# A minibinder interface with a DUF4214 domain-containing protein

The target was a DUF4214 domain-containing protein from unclassified Hyphomicrobiales, possibly a single domain of a longer chain. Its site was a largely helical, hydrophobic surface bordered by charged residues and a C-terminal loop. The binder was a 70-residue minibinder with three helices.

Target sequence: MAGAGLTDVANDILGSAEYQSQFGGLDNSQFVSQLFEGALGHPADAAGLQSWTDALAHGETRADVAVGIAESQETRDHFSPAGDTIFRIV

Starting binder sequence: SLLREIIFEELKKIFHRYLKGEPNYTKLDATSDAVNLILEYRKKNPDFTEDIYREGMKAIIIFNLIVPPN

The two are predicted to dock like this:
């Protein structure tokens, strides 16, 4: 079924013993902060941190949040411009 | 689709190779291998679509988001 693939990739990484041994202790706010700082090179702003942290508190999974952040305009801009080999077809 | 599922299973193998801590295998190496995997499937498979390409690249982005640099 469509839509299972990206969440499945995220769940596979997040659920791995290797990831859990290093990062399994992060609370929701720390998890969101690490995604922004680790990949995007800056902290989440207060609104973004609160919004994604609230999504986790209201039943979104960490995989869902990771996929949501990956699809955000800021993430696309970060990985698209001069370093756009990931996003370009050619 | 079956092709998309095959590609995603292969991508996961690459990501786990990095996660297991293989010596001298960097996050950049895993990213490069993942991109090259997608490009090889595009080259070899006439039913490869732009949607499959975009989904594969999003999976690589997710890996890079979730796994911190180091």
């Amino acid at each position: 079924m469509a839509g299972a693939g990206l969440t499945d990739v995220a769940n596979d990484i997040l659920g791995s013993a290797e990831y859990q041994s290093q990062f399994g202790g992060l609370d929701n706010s720390q998890f969101v902060s690490q995604l922004f700082e680790g990949a995007l090179g800056h902290p989440a702003d207060a609104a973004g941190l609160q919004s994604w942290t609230d999504a986790l508190a209201h039943g979104e999974t960490r995989a869902d949040v990771a996929v949501g952040i990956a699809e955000s305009q800021e993430t696309r801009d970060h990985f698209s411009p001069a370093g756009d080999t990931i996003f370009r077809i050619v | 689709s079956l092709l998309r599922e095959i590609i995603f299973e292969e991508l996961k193998k690459i990501f786990h190779r990095y996660l297991k801590g293989e010596p001298n295998y960097t996050k950049l190496d895993a990213t490069s291998d993942a991109v090259n995997l997608i490009l090889e499937y595009r080259k070899k498979n006439p039913d490869f679509t732009e949607d499959i390409y975009r989904e594969g690249m999003k999976a690589i982005i997710i890996f890079n988001l979730i796994v911190p640099p180091n």

All structures and effects were computed, and none was confirmed by experiment. Mutations were made only in the binder, and each mutant was compared with its parent, the best design up to that point.

## The hydrophobic face and the binder's tail

The first mutant was Phe8→Leu + Ile61→Leu. In helix 1, binder Phe8 lay against target Gly5, Leu6 and Val9; in helix 3, Ile61 met target Ala70, Phe79, Ile86 and Phe87. Predicted binding was on par with the parent, which was retained. Leu8 kept target Gly5, while Leu61 touched target Ala70 and Ile89. New contacts elsewhere with the target's C-terminal loop may have offset the losses.

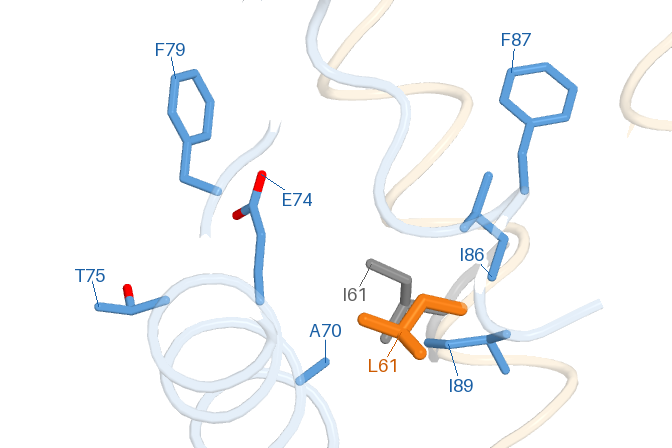
Ile61→Leu near target Ala70, Phe79 and Ile89, with the old side chain gray, the new one orange and target residues blue. These views use one predicted model apiece and draw its polar contacts as dashes; the text follows the consensus of the predictions, so the two can differ.

Phe8→Tyr + Ile62→Met changed the same phenylalanine and a helix 3 residue seated against target Leu6, Ala10, Val67 and Ala70. The pair was expected to weaken the complex. Tyr8 lost target Leu6, and Met62 traded target Ala70 for Val9 and Ala66. The added hydroxyl or the more flexible methionine may have suited this nonpolar surface less well.

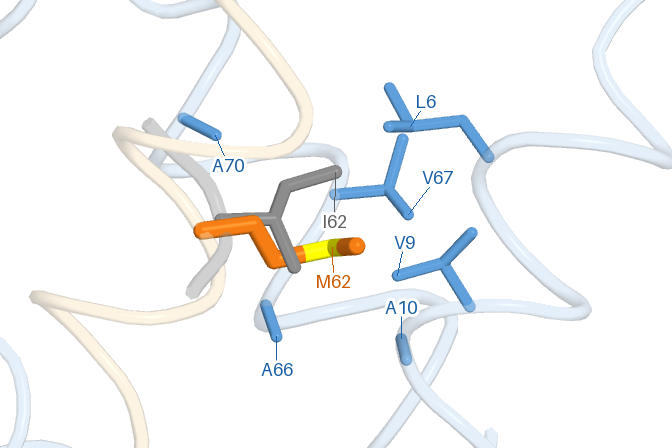
Ile62→Met among target Leu6, Val9, Ala10, Ala66, Val67 and Ala70.

Phe15→His + Pro68→Glu replaced a helix 1 contact with target Val9 and a proline in the binder's tail that rested on target Phe23 and Gln34. It was expected to weaken binding greatly. His15 only grazed target Val9 and Ile13, and Glu68 kept just target Phe23. Lost hydrophobic contact and a looser tail were both plausible causes.

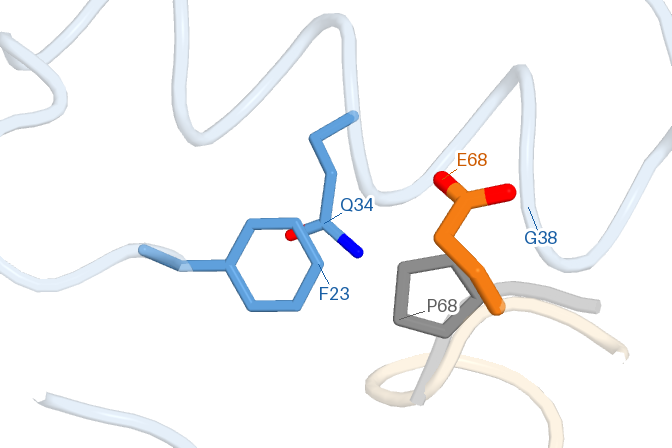
Pro68→Glu beside target Phe23, Gln34 and Gly38.

Next came Lys20→Asn + Tyr53→Arg + Ile66→Phe. Binder Lys20 skirted target Glu18, Tyr53 touched target Ile89, and Ile66 occupied a pocket of target Ala10, Ile13, Leu14, Tyr19 and Ala66. The modelled interface became weaker. Asn20 stayed peripheral, Arg53 hydrogen-bonded to the backbone of target Val90, and Phe66 additionally reached target Phe31, Gln34 and Leu35. Despite its wider reach, the ring may have crowded the pocket.

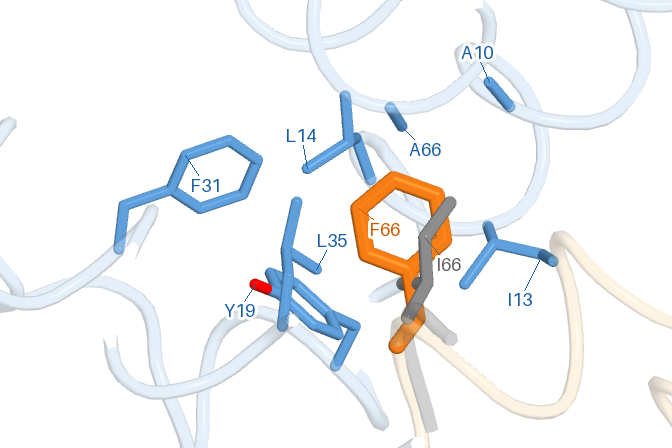
Ile66→Phe among target Ala10, Ile13, Leu14, Tyr19, Phe31 and Leu35.

## The acidic edge and neighbouring nonpolar contacts

Glu9→Phe + Lys12→Ser + His16→Arg altered helix 1, where Glu9 sat near the like charge of target Asp8, Lys12 formed a salt bridge with that aspartate, and His16 hydrogen-bonded to target Asp12. Judged against the parent, predicted binding was diminished. Arg16 paired with target Asp12, but Phe9 found no lasting partner and Ser12 scarcely reached the target. Losing the lysine's bridge may have outweighed any relief of repulsion.

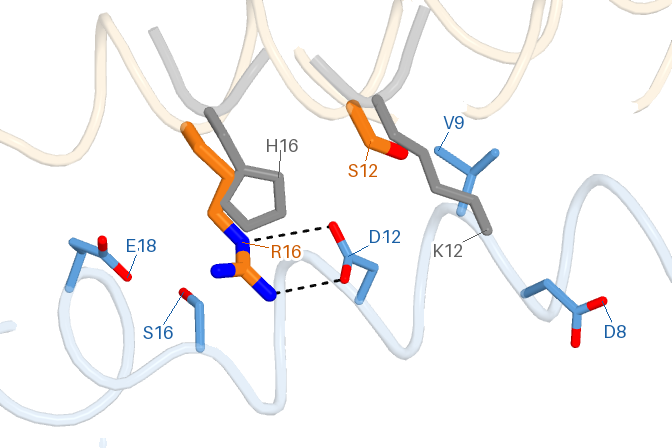
His16→Arg + Lys12→Ser opposite target Asp8, Val9, Asp12 and Ser16.

Phe8→His + Phe63→Lys + Leu65→Val changed the ring beside target Val9, another against target Ile13, and a leucine contacting target Ala39, Leu40, Ile69 and Ala70. Computed binding was far weaker than the parent's. The binder could not be placed reliably, so its new contacts were unknown. A charge beside target Ile13 was one possible cause.

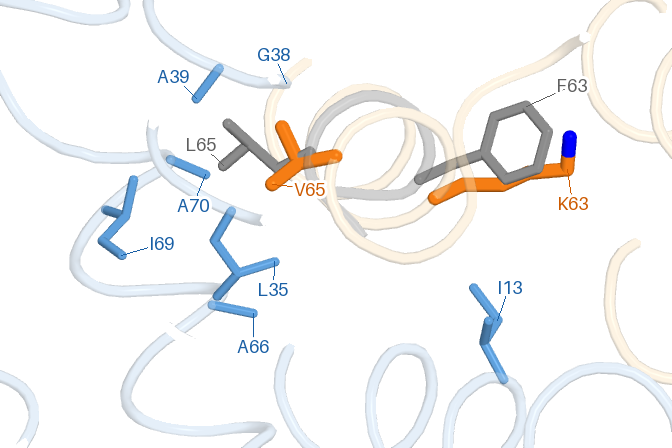
Leu65→Val + Phe63→Lys with target Ile13, Ala39, Ile69 and Ala70.

Arg42→Ala + Ile61→Val combined a helix 2 position lacking steady contact with the isoleucine that spanned target Ala70, Phe79, Ile86 and Phe87. The complex was expected to be about as stable as before, and the parent stayed. Valine kept all those partners except target Ile86, suggesting that a smaller branched side chain could do much the same job.

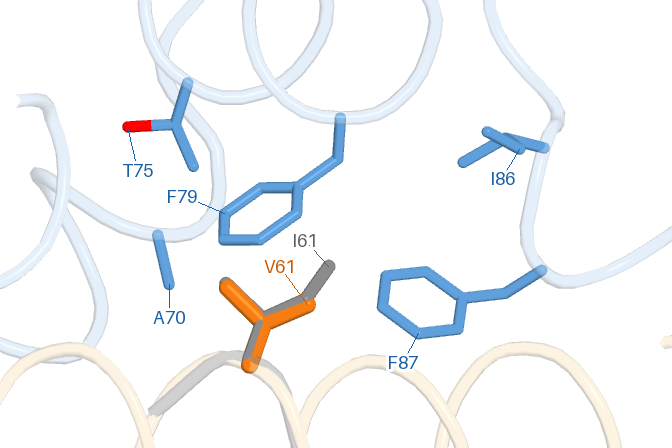
Ile61→Val beside target Ala70, Phe79, Ile86 and Phe87.

In Arg4→Glu + Arg42→Lys + Tyr53→Leu, the original Arg4 brushed the target's N-terminus, Arg42 had no regular partner, and Tyr53 met target Ile89. Binding was expected to stay about as it was, so the mutations were not kept. Glu4 and Lys42 made no persistent contact, and Leu53 shifted to target Val90, consistent with tolerant, peripheral positions.

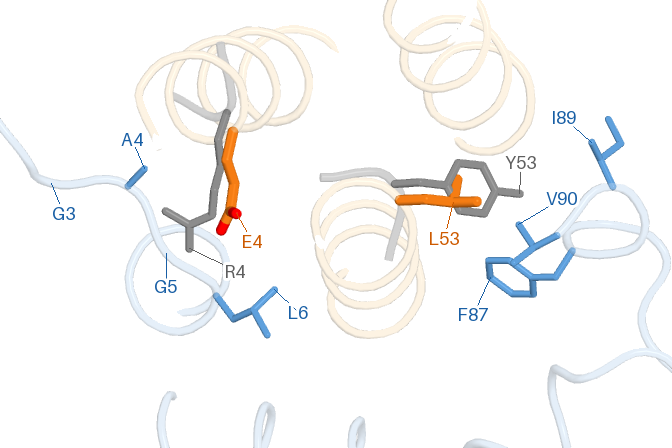
Tyr53→Leu + Arg4→Glu with target Gly5, Leu6, Ile89 and Val90.

Lys12→Leu + Phe15→Tyr + Tyr53→Ser replaced partners of target Asp8, Val9 and Ile89, respectively. The predicted interface became weaker. Leu12 still touched target Val9 and Asp12 but could not form a salt bridge, Tyr15 moved to target Ile13, and Ser53 made little contact. This second loss of binder Lys12 suggested, without isolating it, that its charge mattered.

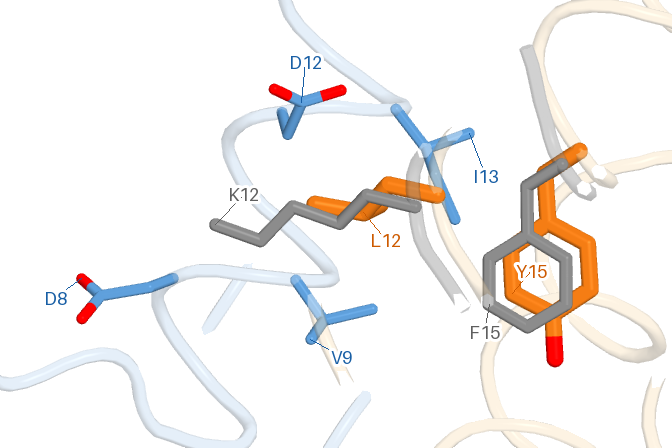
Lys12→Leu + Phe15→Tyr facing target Asp8, Val9, Asp12 and Ile13.

Leu19→Lys + Pro68→Ile changed a helix 1 leucine against target Glu18 and the proline against target Phe23 and Gln34. Relative to the parent, it conferred greatly diminished predicted binding. Lys19 formed a salt bridge with target Asp12, while binder His16 lost its hold on that residue, suggesting competition. Ile68 kept the proline's partners and added target Gly38, but lacked its backbone rigidity.

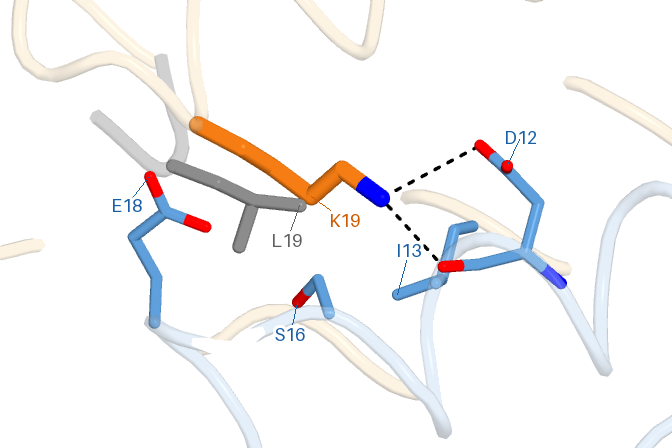
Leu19→Lys near target Asp12, Ile13, Ser16 and Glu18.

## Helix 3 and the surface around target Ala70

Lys20→Arg + Lys58→Arg + Leu65→Val followed. Binder Lys20 lay loosely by target Glu18, Lys58 touched target Leu6 and paired with target Glu71, and Leu65 met target Ala39, Leu40, Ile69 and Ala70. Predicted binding was stronger, and this mutant became the parent. Arg20 remained marginal, while Arg58 left target Glu71 for the like-charged Arg76, hardly an obvious gain. Val65 settled against target Leu35, Ala39 and Ala70, possibly a better fit. Its presence here suggested that the earlier mutant containing Val65 had suffered from its other mutations.

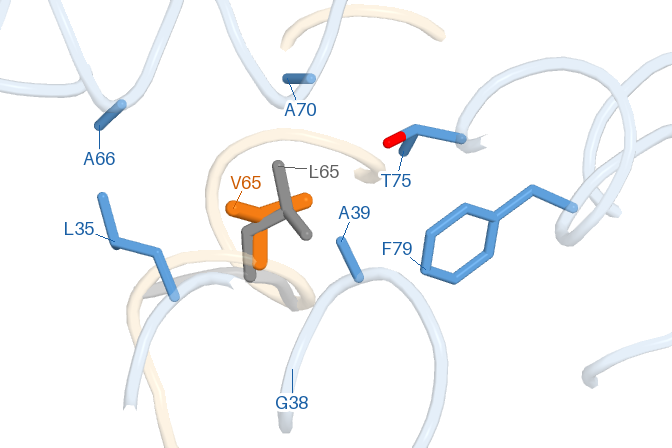
Leu65→Val among target Leu35, Ala39, Ala70 and Phe79.

Met57→Leu + Val65→Ile altered a methionine with no stable contact and the new valine beside target Leu35, Ala39 and Ala70. The pair was expected to weaken the complex. Leu57 reached target Ile86, and Ile65 gained target Gly38, Ile69 and Phe79 but lost Leu35. This fitted a preference for a small side chain at binder position 65, although Leu57 could have contributed.

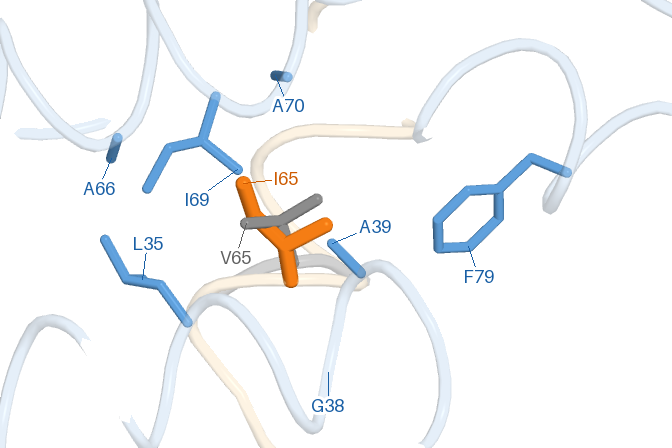
Val65→Ile near target Leu35, Gly38, Ala39, Ile69 and Phe79.

Phe8→Val + Phe63→Trp + Pro68→Asn replaced the ring on target Gly5 and Val9, the ring on target Ile13, and the proline on target Phe23 and Gln34. It was expected to weaken binding. Trp63 retained target Ile13, but Val8 and Asn68 made only glancing contacts, so thinner packing at those positions was the likelier explanation.

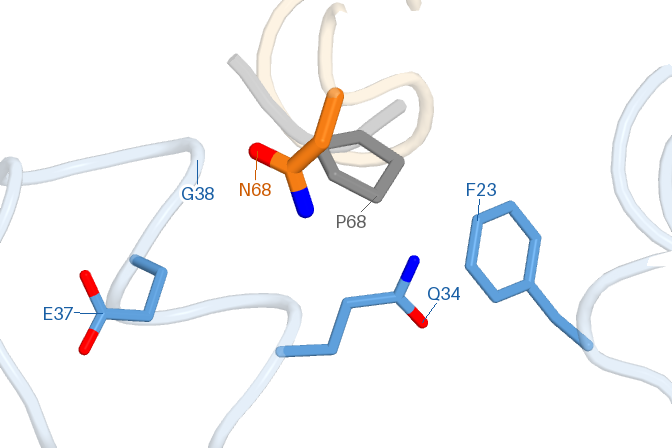
Pro68→Asn beside target Phe23, Gln34, Glu37 and Gly38.

Arg58→Asp + Phe63→Ala + Pro68→Phe changed the arginine lying against target Leu6 and Arg76, again with the partners of target Ile13 and Phe23. The modelled interface became far weaker. Asp58 formed a salt bridge with target Arg76 but approached the target's negative Glu71. Ala63 hardly reached target Ile13, and Phe68 had no settled contact. The new ion pair apparently could not repay these costs.

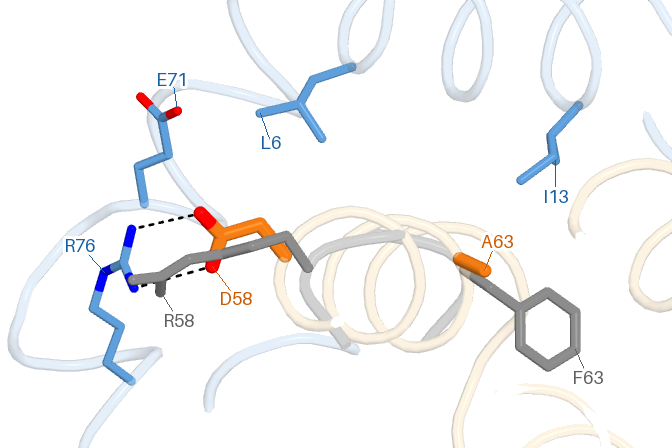
Arg58→Asp + Phe63→Ala with target Leu6, Ile13, Glu71 and Arg76.

Glu50→Asp + Ile61→Arg involved a glutamate without a consistent partner and the isoleucine then touching target Ala70 and Phe79. Judged against the parent, it conferred improved predicted binding, and both mutations were carried forward. Arg61 formed a salt bridge with target Glu71, hydrogen-bonded to the backbone of target Ala70, and lay along target Phe79 and Arg76 despite the latter's like charge. Since Asp50 remained unengaged, the likelier source was arginine, whose long stem offered packing and whose tip added polar bonds.

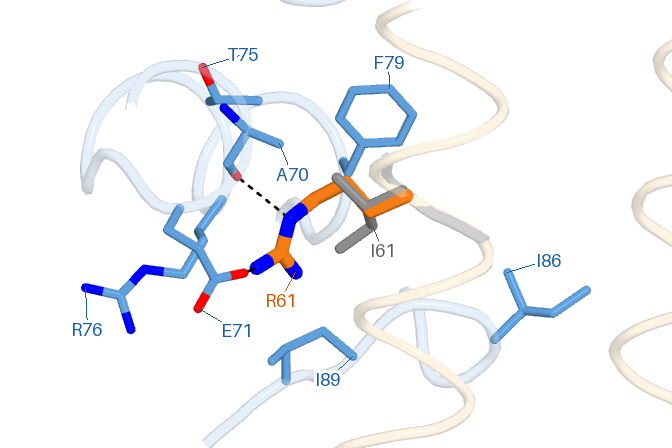
Ile61→Arg among target Ala70, Glu71, Arg76 and Phe79.

## The central pocket and its rims

In Arg54→Leu + Ile62→Tyr + Ile66→Tyr, the original Arg54 had no steady partner, Ile62 met target Leu6 and Ala10, and Ile66 filled the pocket by target Leu14 and Tyr19. Computed binding was far weaker than the parent's. Leu54 stayed unengaged, Tyr62 hydrogen-bonded to target Glu71, and Tyr66 bonded to the backbone of target Ala66 and Val67. Binder Val65 lost target Leu35, suggesting that the bulky rings disturbed neighbouring packing.

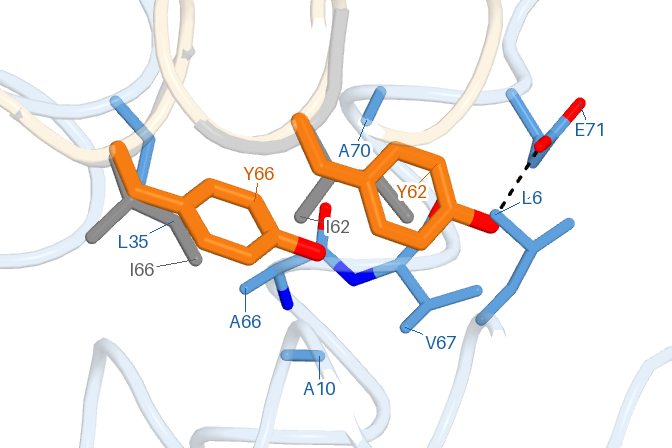
Ile66→Tyr + Ile62→Tyr against target Leu6, Ala10, Ala66, Val67 and Glu71.

Leu19→Ile + Asn64→Gln altered residues touching target Glu18 and Phe79, respectively. The pair was expected to weaken the complex. Ile19 added target Ile13, Tyr19 and Gln22, and Gln64 gained a hydrogen bond to the backbone of target Ile86, while binder Phe8 lost target Leu6. These contacts did not clearly explain the result.

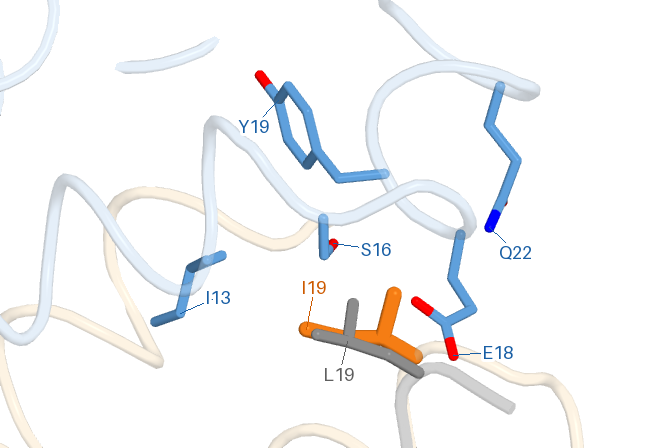
Leu19→Ile near target Ile13, Glu18, Tyr19 and Gln22.

Arg61→Ile + Val65→Leu restored two starting residues, replacing the arginine bonded to target Ala70 and Glu71 and the valine against target Leu35, Ala39, Ala70 and Phe79. It was expected to weaken binding greatly. Ile61 offered only nonpolar contact with target Ala70 and Phe79, and Leu65 exchanged target Phe79 for Ala66 and Ile69. Binder Arg58 also lost target Glu71. Lost polar bonds and added bulk at position 65 could both have contributed.

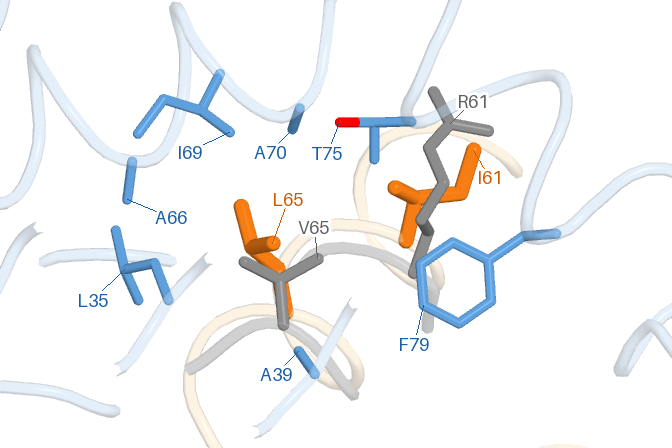
Val65→Leu + Arg61→Ile with target Leu35, Ala39, Ile69, Ala70 and Phe79.

His16→Lys + Arg61→Ile + Val65→Leu repeated those reversions and replaced the histidine hydrogen-bonded to target Asp12. The predicted interface again became far weaker than the parent's. Lys16 formed a salt bridge with target Asp12, but binder positions 58 and 61 both lost target Glu71. The new bridge on helix 1 apparently could not compensate for the changes in helix 3.

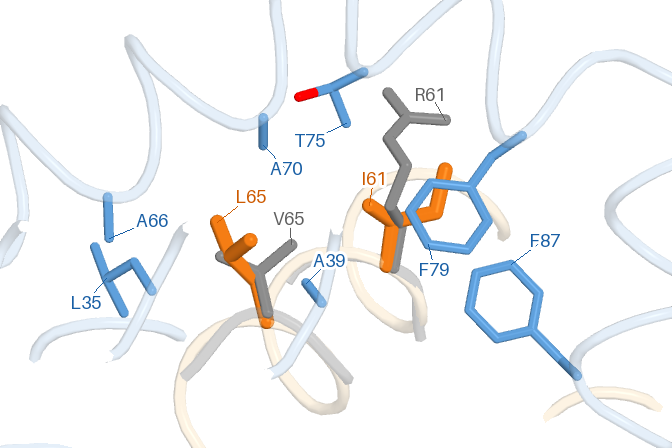
Val65→Leu + Arg61→Ile with target Leu35, Ala39, Ala70, Phe79 and Phe87.

## The interface as a whole

The best design carried Lys20→Arg + Glu50→Asp + Lys58→Arg + Ile61→Arg + Leu65→Val. Its interface was modelled with confidence, and its predicted binding was far stronger than that of the starting design.

Final binder sequence: SLLREIIFEELKKIFHRYLRGEPNYTKLDATSDAVNLILEYRKKNPDFTDDIYREGMRAIRIFNVIVPPN

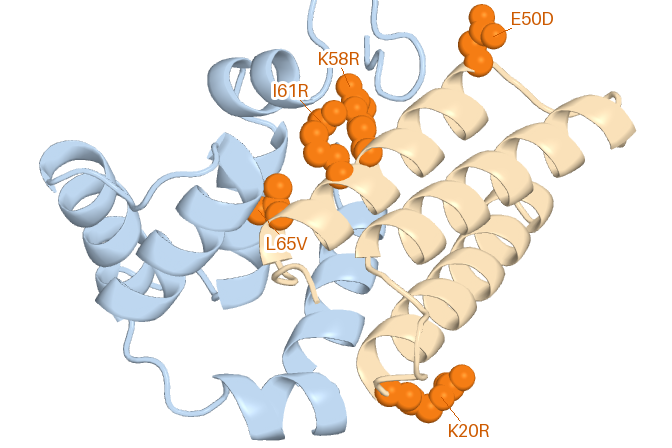
The final complex, with the target pale blue, the binder pale orange and side chains that differ from the start as orange spheres.

Because mutations came in groups, preferences at single positions remained inferences. The predictions favored a compact aliphatic core on binder helix 3: Ile62 against target Leu6 and Ala10, Ile66 in the pocket by target Leu14 and Tyr19, and a small Val65 against target Leu35, Ala39 and Ala70. Around it they favored hydrophobic residues at binder positions 8, 15, 19 and 63, with Pro68 holding the tail against target Phe23.

At the rims, the predictions favored specific polar partners for the target's acids: binder Arg61 and Arg58 for Glu71, binder Lys12 for Asp8, and binder His16 for Asp12. They disfavored mutants with bulkier residues at binder positions 62, 65 or 66, a charged or very small residue at 63, or a replacement for Lys12 or Pro68. Additional contacts often accompanied weaker predicted binding, so a close fit in the core and well-placed charges at its edge appeared to matter more than how much a side chain touched.